The target is the probable chemoreceptor glutamine deamidase CheD, from bacteria.

Target sequence: MSRPPLTVFLKPGELYFSAQPAVVSTLLGSCVAVTMFSRRKRIGAICHALLPSCRGEERCGERDELGGKYVECCVPMMLQELETRGVTRREIEAKVFGGADMFSVSVGGRAGVGTQNADIALKLLQEAGIRVVSQDLGGTSGRKLFFHTHTGEVFLKTLSKT

Starting nanobody, numbered sequentially along its chain: QLQLVESGGGLVQPGGSLRLSCEASGFTSDFSEWAWYRQAPGKQRELVAFINFGGGTAYADSVKGRFTISRDNAKNTVYLQMNSLRPEDTAIYYCAKLEITDDGYFELYWGKGTPVTVSS

This is the structural model for those sequences.
């Protein structure tokens, strides 16, 4: 009998990767989650990024830690971890979620933080040659997701405003 | 009981500065996004500034470069620093907080507002 998978709640600004089966959950407003999965190796990684990039911030040195706060840092860190474990870029299946605009901050045509997070995530994955196989981005509703690290499946619950 | 309490409003001359605060009480979630709105007499409520949990911001064009939103997560407080104030900034200012209910929904909470008057 196989053991039940670990259940992990991913806090804002964290990354997670595991070789053993886990179900990772997180909640998304304007933040984005990126998943990366290798079907061959049956391992996955996920981040919960808050901001697009650290450019122009005095704290840009946070790259020396798990740089989970910035999308710009999360994507390369997840890729490096998977590559260290023998995953090739061509086999990675990525998914991207979040980037909601729940306060309608885009009034006047300016992209809000949610849109900026989503756009840079897709751009970095494209530049890295990583295939995005699914996405659910933008809108005005929050999301709760559940990422199964051993299958690559992501289940979404849309969280309505009341 | 969930409450948002604004403070720091008042009367100020053009070119002056004010700092608004909004303190949340009764909220237990670590997840939050905040905004400041304002409503001038005879006008619709409009977004002024937004900040997400990580400190990412957005501003209305009319205030960009003059207003700064910031947050202190430990104090569950959001701020609006308003510099170079103009008569057209006269309004009631409201803070808003997006929270997750126990039922797993996002809910938008509003403060009661703090008046700001800019005149000479």

All structures and outcomes here are computed predictions, untested by experiment.

## Design 1: W34Y and G56R

Are W34Y in the binder's CDR1 and G56R in its CDR2 good or bad for binding?

Result: Bad, with far weaker binding predicted. Binder Trp34 only grazes target Phe103, as Gly56 does target Leu51 and Val113, yet the variant has no reliable bound position. Arginine may be too large for the glycine's place, though either mutation could be responsible. The starting design remains the incumbent, the best so far.

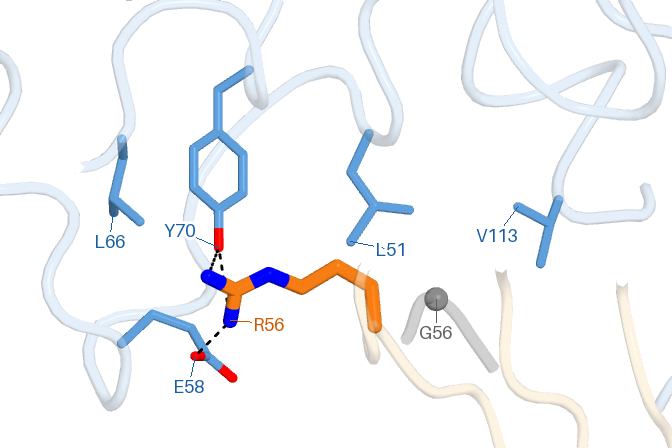
G56R near target Leu51, Tyr70 and Val113, with the old residue gray, the new one orange and the target's residues blue. The close-ups each come from a single predicted structure, whose polar contacts are dashed; some don't hold up in repeat predictions, and the text doesn't count them.

## Design 2: A35K and N52I

What do A35K in CDR1 and N52I in CDR2 do to affinity?

Result: They sharply reduce predicted affinity. In the incumbent, Ala35 rests against target Phe103, and Asn52 hydrogen-bonds to target Ser30 and the Leu50 backbone. The variant cannot be placed with confidence. Lysine probably crowds a nonpolar spot, and an isoleucine side chain cannot form hydrogen bonds.

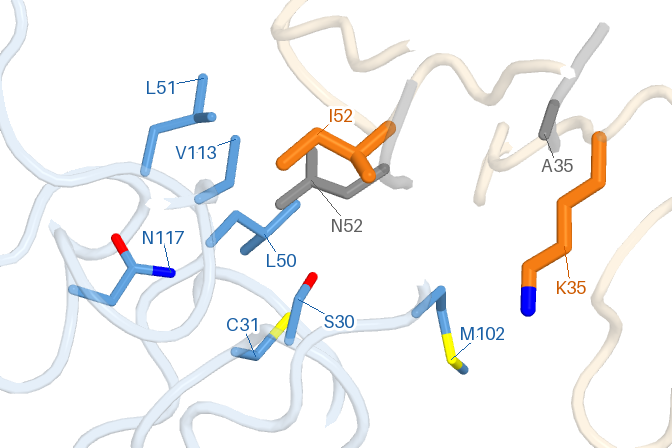
N52I and A35K with target Ser30, Leu50, Met102 and Val113.

## Design 3: A58D and E107L

Which binds more strongly, the incumbent or a variant with A58D in CDR2 and E107L in CDR3?

Result: The variant is predicted to be stronger and becomes the incumbent. Binder Asp58 keeps alanine's contact with target Val105, reaches Gly112 and hydrogen-bonds to the Val113 backbone. Position 107 only brushes target Thr162 before and after, while binder Tyr105 loses its packing there. The new hydrogen bond is the likelier source of the gain, though it is not tested alone.

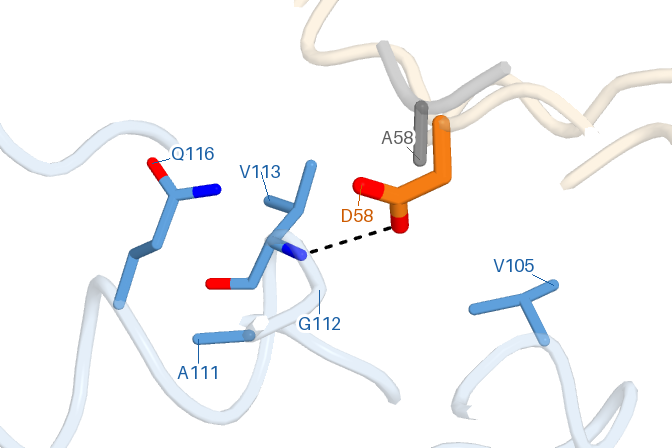
A58D with target Val105, Gly112 and Val113.

## Design 4: F53L and F106Y

Claim: F53L in CDR2 with F106Y in CDR3 makes a better binder. Agree or disagree?

Result: Agree, it is predicted to bind better, and both mutations are kept. Binder Leu53 still meets target Pro12 but gives up Leu50. Tyr106 trades packing on target Gly142 for Ser160 and adds a backbone hydrogen bond with Ser160 to the one with Thr162. Binder Ile100, Asp102 and Tyr105 gain contacts with target Leu159, Lys144 and Thr162 respectively, which suggests that CDR3 settles more closely as a whole.

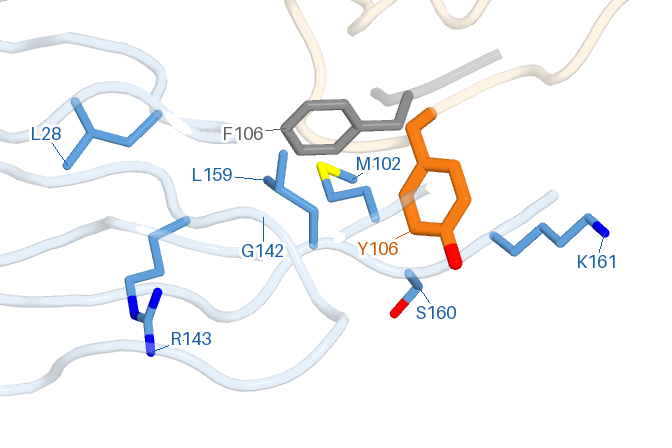
F106Y with target Met102, Gly142, Leu159, Ser160 and Lys161.

## Design 5: N52V and G55V

Do N52V and G55V, both in CDR2, hurt or help binding?

Result: They hurt predicted binding badly, so the incumbent stays. No convincing complex forms. A valine side chain cannot replace the hydrogen bonds from binder Asn52 to target Ser30 and Leu50. Binder Gly55 has little contact with target Leu51, but the loop may need its flexibility.

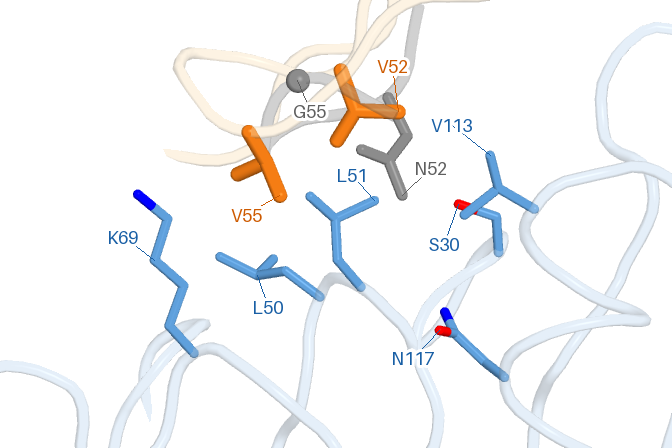
N52V and G55V with target Ser30, Leu50 and Leu51.

## Design 6: F31D and G54Y

Do F31D in CDR1 and G54Y in CDR2 improve recognition of CheD?

Result: No, predicted recognition is far worse. In the incumbent, Phe31 lies against target Gly29, and Gly54 skims target Leu50, Leu51 and Lys69. The variant's placement is uncertain, but swapping a packing ring for a charge and forcing a ring into a glycine's space are both plausible causes.

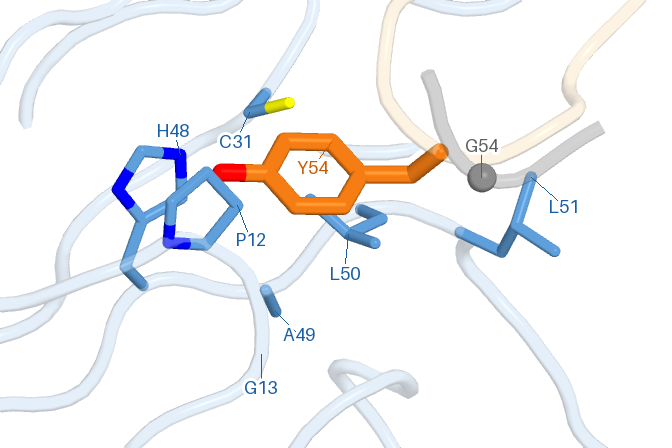
G54Y, laid onto the earlier design's pose, with target Pro12, His48, Leu50 and Leu51.

## Design 7: G56S and Y105N

How does a variant with G56S in CDR2 and Y105N in CDR3 rank against the incumbent?

Result: The incumbent is predicted to bind far more strongly. Binder Ser56 presses on target Val113, which glycine hardly reaches, while nearby Asp58 loses target Gly112. Binder Asn105 keeps tyrosine's contact with target Thr162 but not Ser160. A nudged CDR2 and a smaller CDR3 surface may both contribute, though these modest changes do not fully explain the drop.

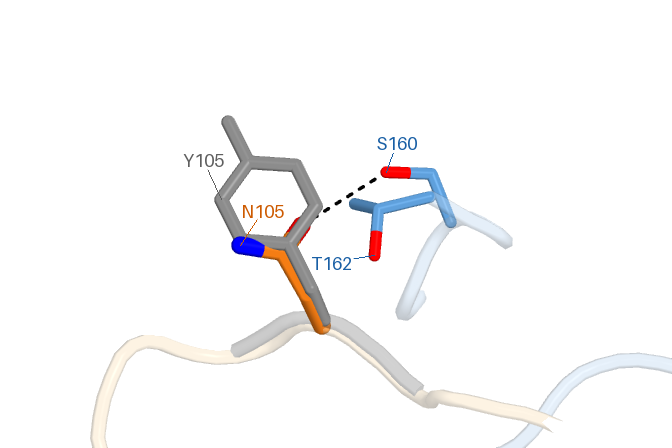
Y105N with target Ser160 and Thr162.

## Design 8: F31Y and L98K

Claim: F31Y in CDR1 with L98K in CDR3 beats the incumbent. Agree or disagree?

Result: Disagree; predicted binding is about equal, and neither is kept. Binder position 31 shifts from target Gly29 to Leu27. Lys98 lies against target Met102 and Phe103 as leucine does, presumably using its long hydrocarbon stem, and adds a hydrogen bond to the Met102 backbone. Binder Leu108 loses target Phe103, so gains and losses may cancel.

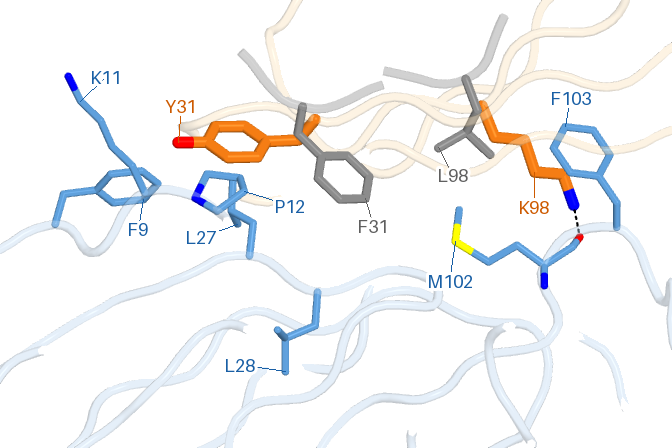
F31Y and L98K with target Phe9, Leu27, Met102 and Phe103.

## Design 9: D58N and D102E

Do D58N in CDR2 and D102E in CDR3 help or hurt?

Result: Neither, as predicted binding hardly moves, and the incumbent stays. Binder Asn58 keeps the hydrogen bond to the target's Val113 backbone, suggesting that a charge is unnecessary here. Glu102 keeps its bond to target Lys144, which uses the binder's backbone. Added packing by Asn58 on target Val105 and by Phe31 on target Phe9 brings no evident benefit.

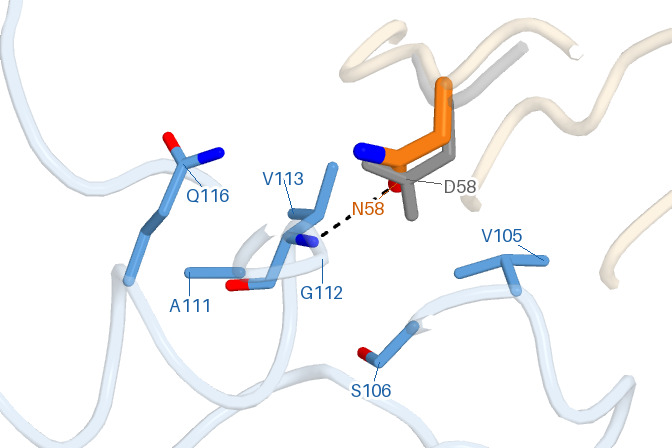
D58N with target Val105, Gly112 and Val113.

## Design 10: D102L and L107E

Do D102L and L107E, both in CDR3, improve recognition of the target?

Result: Yes, predicted recognition improves, and this design becomes the incumbent. Binder Leu102 retains the backbone bond to target Lys144 and adds nonpolar contact with target Phe9, which binder Phe31 now also reaches. Glu107, the starting residue restored, hydrogen-bonds to target Thr162 where leucine only packs. Each side chain seems better matched to its partner, so the credit cannot be divided.

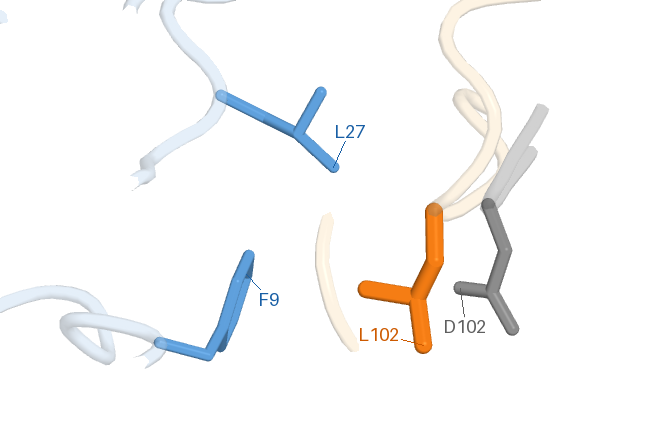
D102L with target Phe9 and Leu27.

## Design 11: N52I and G104Y

Are N52I in CDR2 and G104Y in CDR3 good or bad for binding?

Result: Bad, by a wide predicted margin. The variant finds no dependable fit. Isoleucine again removes the side chain that bonds to target Ser30 and Leu50. Binder Gly104 pairs backbone to backbone with target Ser160, an arrangement that a bulky tyrosine may disturb.

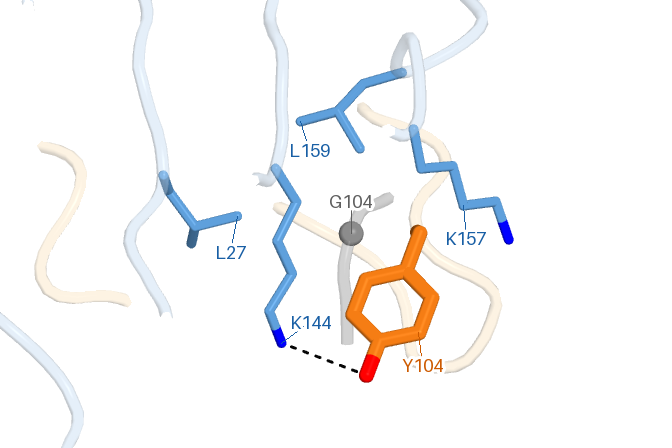
G104Y with target Leu27, Lys144, Lys157 and Leu159.

## Design 12: G54V and G55L

What happens to affinity with G54V and G55L in CDR2?

Result: Predicted affinity falls steeply. Binder Val54 makes firmer contact with target Leu50 than glycine does, and position 55 still only grazes target Leu51. However, binder Asp58 loses its packing on target Val105 and Gly112 and its hydrogen bond to Val113. The glycines probably permit a loop shape that holds Asp58 in place.

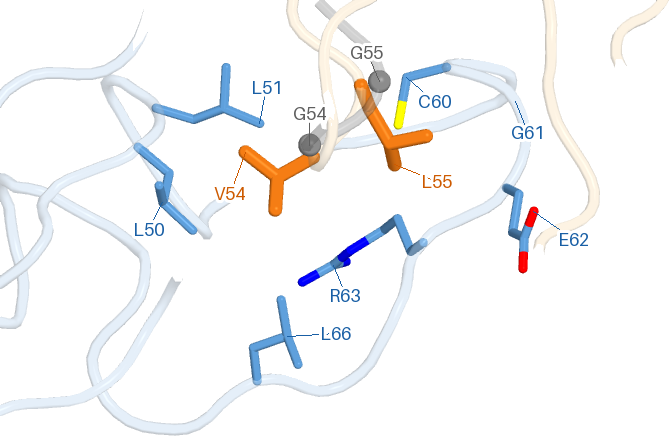
G54V and G55L with target Leu50, Leu51 and Leu66.

## Design 13: A35W and E107D

Which binds more strongly, the incumbent or a variant with A35W in CDR1 and E107D in CDR3?

Result: The incumbent, and the predicted gap is large. No trustworthy bound structure emerges. Tryptophan is probably too big for the space where binder Ala35 meets target Phe103. Aspartate, being shorter than Glu107, may also miss the hydrogen bond to target Thr162.

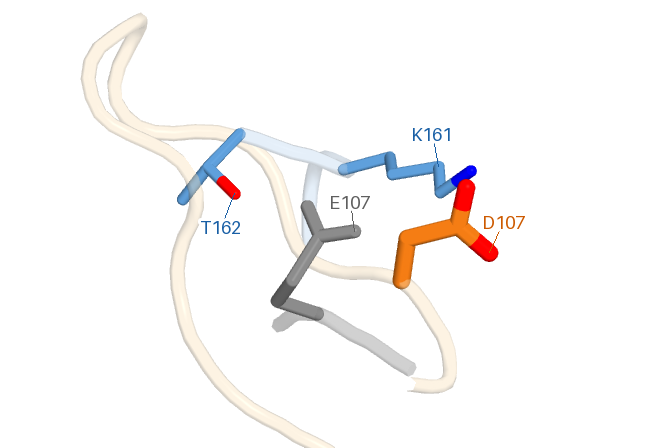
E107D, laid onto the earlier design's pose, with target Lys161 and Thr162.

## Design 14: A35I and T101V

Claim: A35I in CDR1 with T101V in CDR3 gives a better binder. Agree or disagree?

Result: Disagree; it is predicted to bind far worse. Binder Ile35 meets target Met102 instead of Phe103, and its neighbours change partners. Binder Tyr37 loses target Phe103, Leu47 and Phe50 lose target Val105, and Asp58 approaches the like-charged target Asp101. Position 101 of the binder loses only a faint touch on target Leu27, so extra bulk at 35 is the likelier cause.

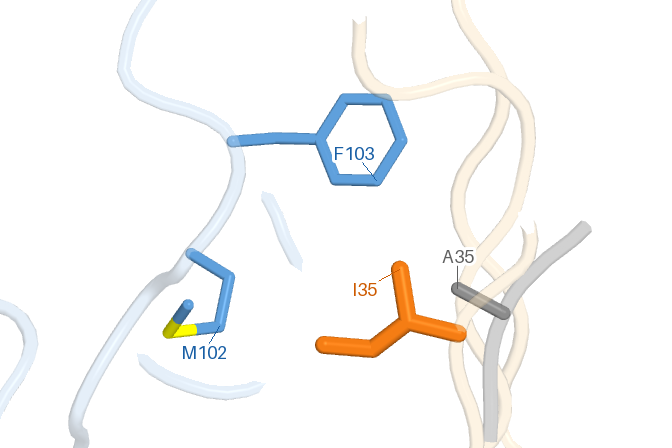
A35I with target Met102 and Phe103.

## Design 15: G104L and Y105F

Do G104L and Y105F, neighbours in CDR3, hurt or help binding?

Result: They greatly hurt predicted binding. Binder Leu104 keeps the backbone bond with target Ser160 and adds packing on Lys144, Lys157 and Leu159, while Phe105 makes the same contacts as tyrosine. Binder Tyr59 also gains a backbone bond to target Arg110. But binder Leu102 loses target Phe9 and Lys144, and Phe31 loses target Pro12, suggesting that a side chain at 104 displaces more useful contacts.

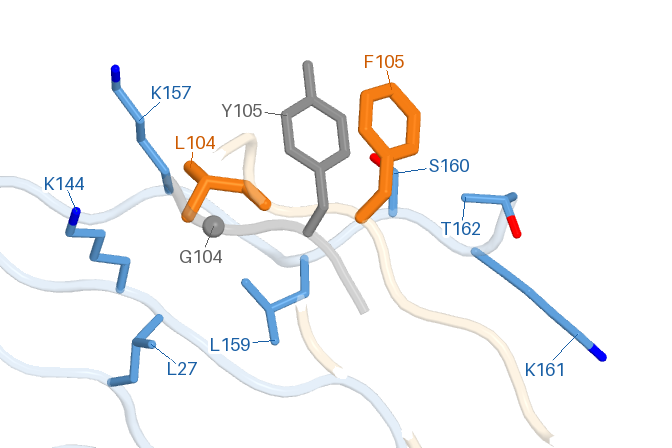
G104L and Y105F with target Lys144, Lys157, Leu159, Ser160 and Thr162.

## Design 16: Y106V and E107H

Do Y106V and E107H in CDR3 improve recognition of CheD?

Result: No; predicted recognition is essentially unchanged, and the incumbent stays. Binder Val106 keeps target Leu159, Lys161 and the backbone pairing with Thr162, but lacks tyrosine's contacts with Met102 and Ser160. Binder Ile100 loses target Leu159, and Gly104 its bond with target Ser160. Closer engagement of target Thr162 may compensate, since Val106 adds a hydrogen bond there and His107 both bonds and packs.

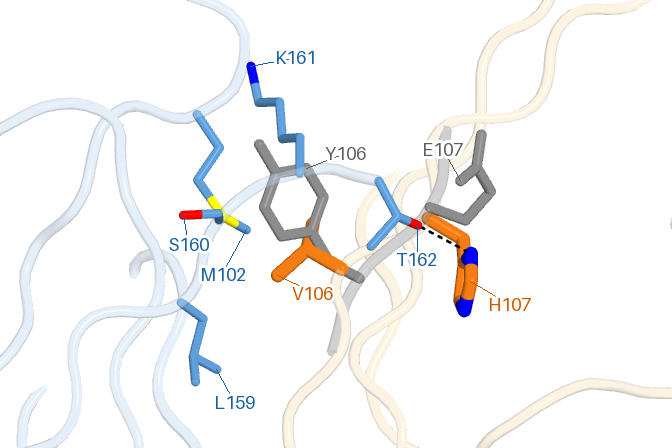
Y106V and E107H with target Met102, Leu159, Ser160, Lys161 and Thr162.

## What CheD wants from a binder

Design 10 is the best overall and is predicted to bind far better than the start. It carries F53L, A58D, D102L and F106Y.

Final sequence: QLQLVESGGGLVQPGGSLRLSCEASGFTSDFSEWAWYRQAPGKQRELVAFINLGGGTDYADSVKGRFTISRDNAKNTVYLQMNSLRPEDTAIYYCAKLEITLDGYYELYWGKGTPVTVSS

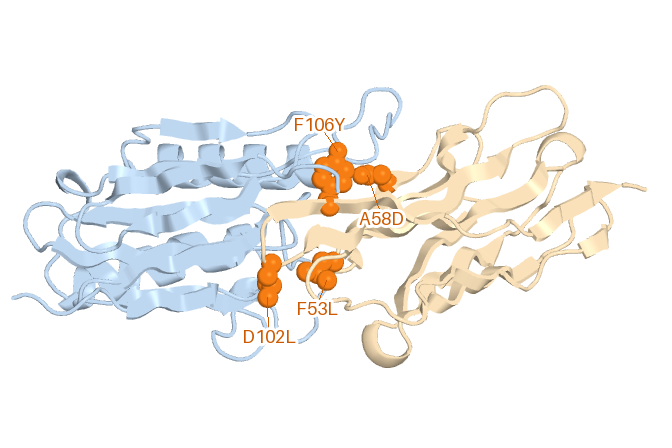
The whole final complex, with the target pale blue, the binder pale orange and the side chains that differ from the start as orange spheres.

The predictions favor a nonpolar surface around target Met102, Phe103 and Val105, supplied by binder Ala35, Tyr37, Leu47, Phe50, Ala96, Leu98 and Leu108. Position 35 is best kept small, while 98 appears to tolerate lysine. Beside this patch they favor hydrogen-bonding side chains: binder Glu33 and Asn52 for target Ser30, and aspartate or asparagine at 58 for the target's Val113 backbone.

They also favor nonpolar residues at binder positions 31, 53, 100 and 102, covering target Phe9, Pro12 and Leu27. CDR3 pairs its backbone with target Ser160 and Thr162, which may explain why the side chain at 106 has some freedom. A hydrogen-bonding residue suits 107.

The predictions argue against enlarging binder Ala35, making Asn52 nonpolar, or replacing the glycines at 54, 55, 56 and 104. Each such mutation is tested alongside another, so individual blame is an inference, but every design containing one is predicted to bind far worse, even when it gains new contacts.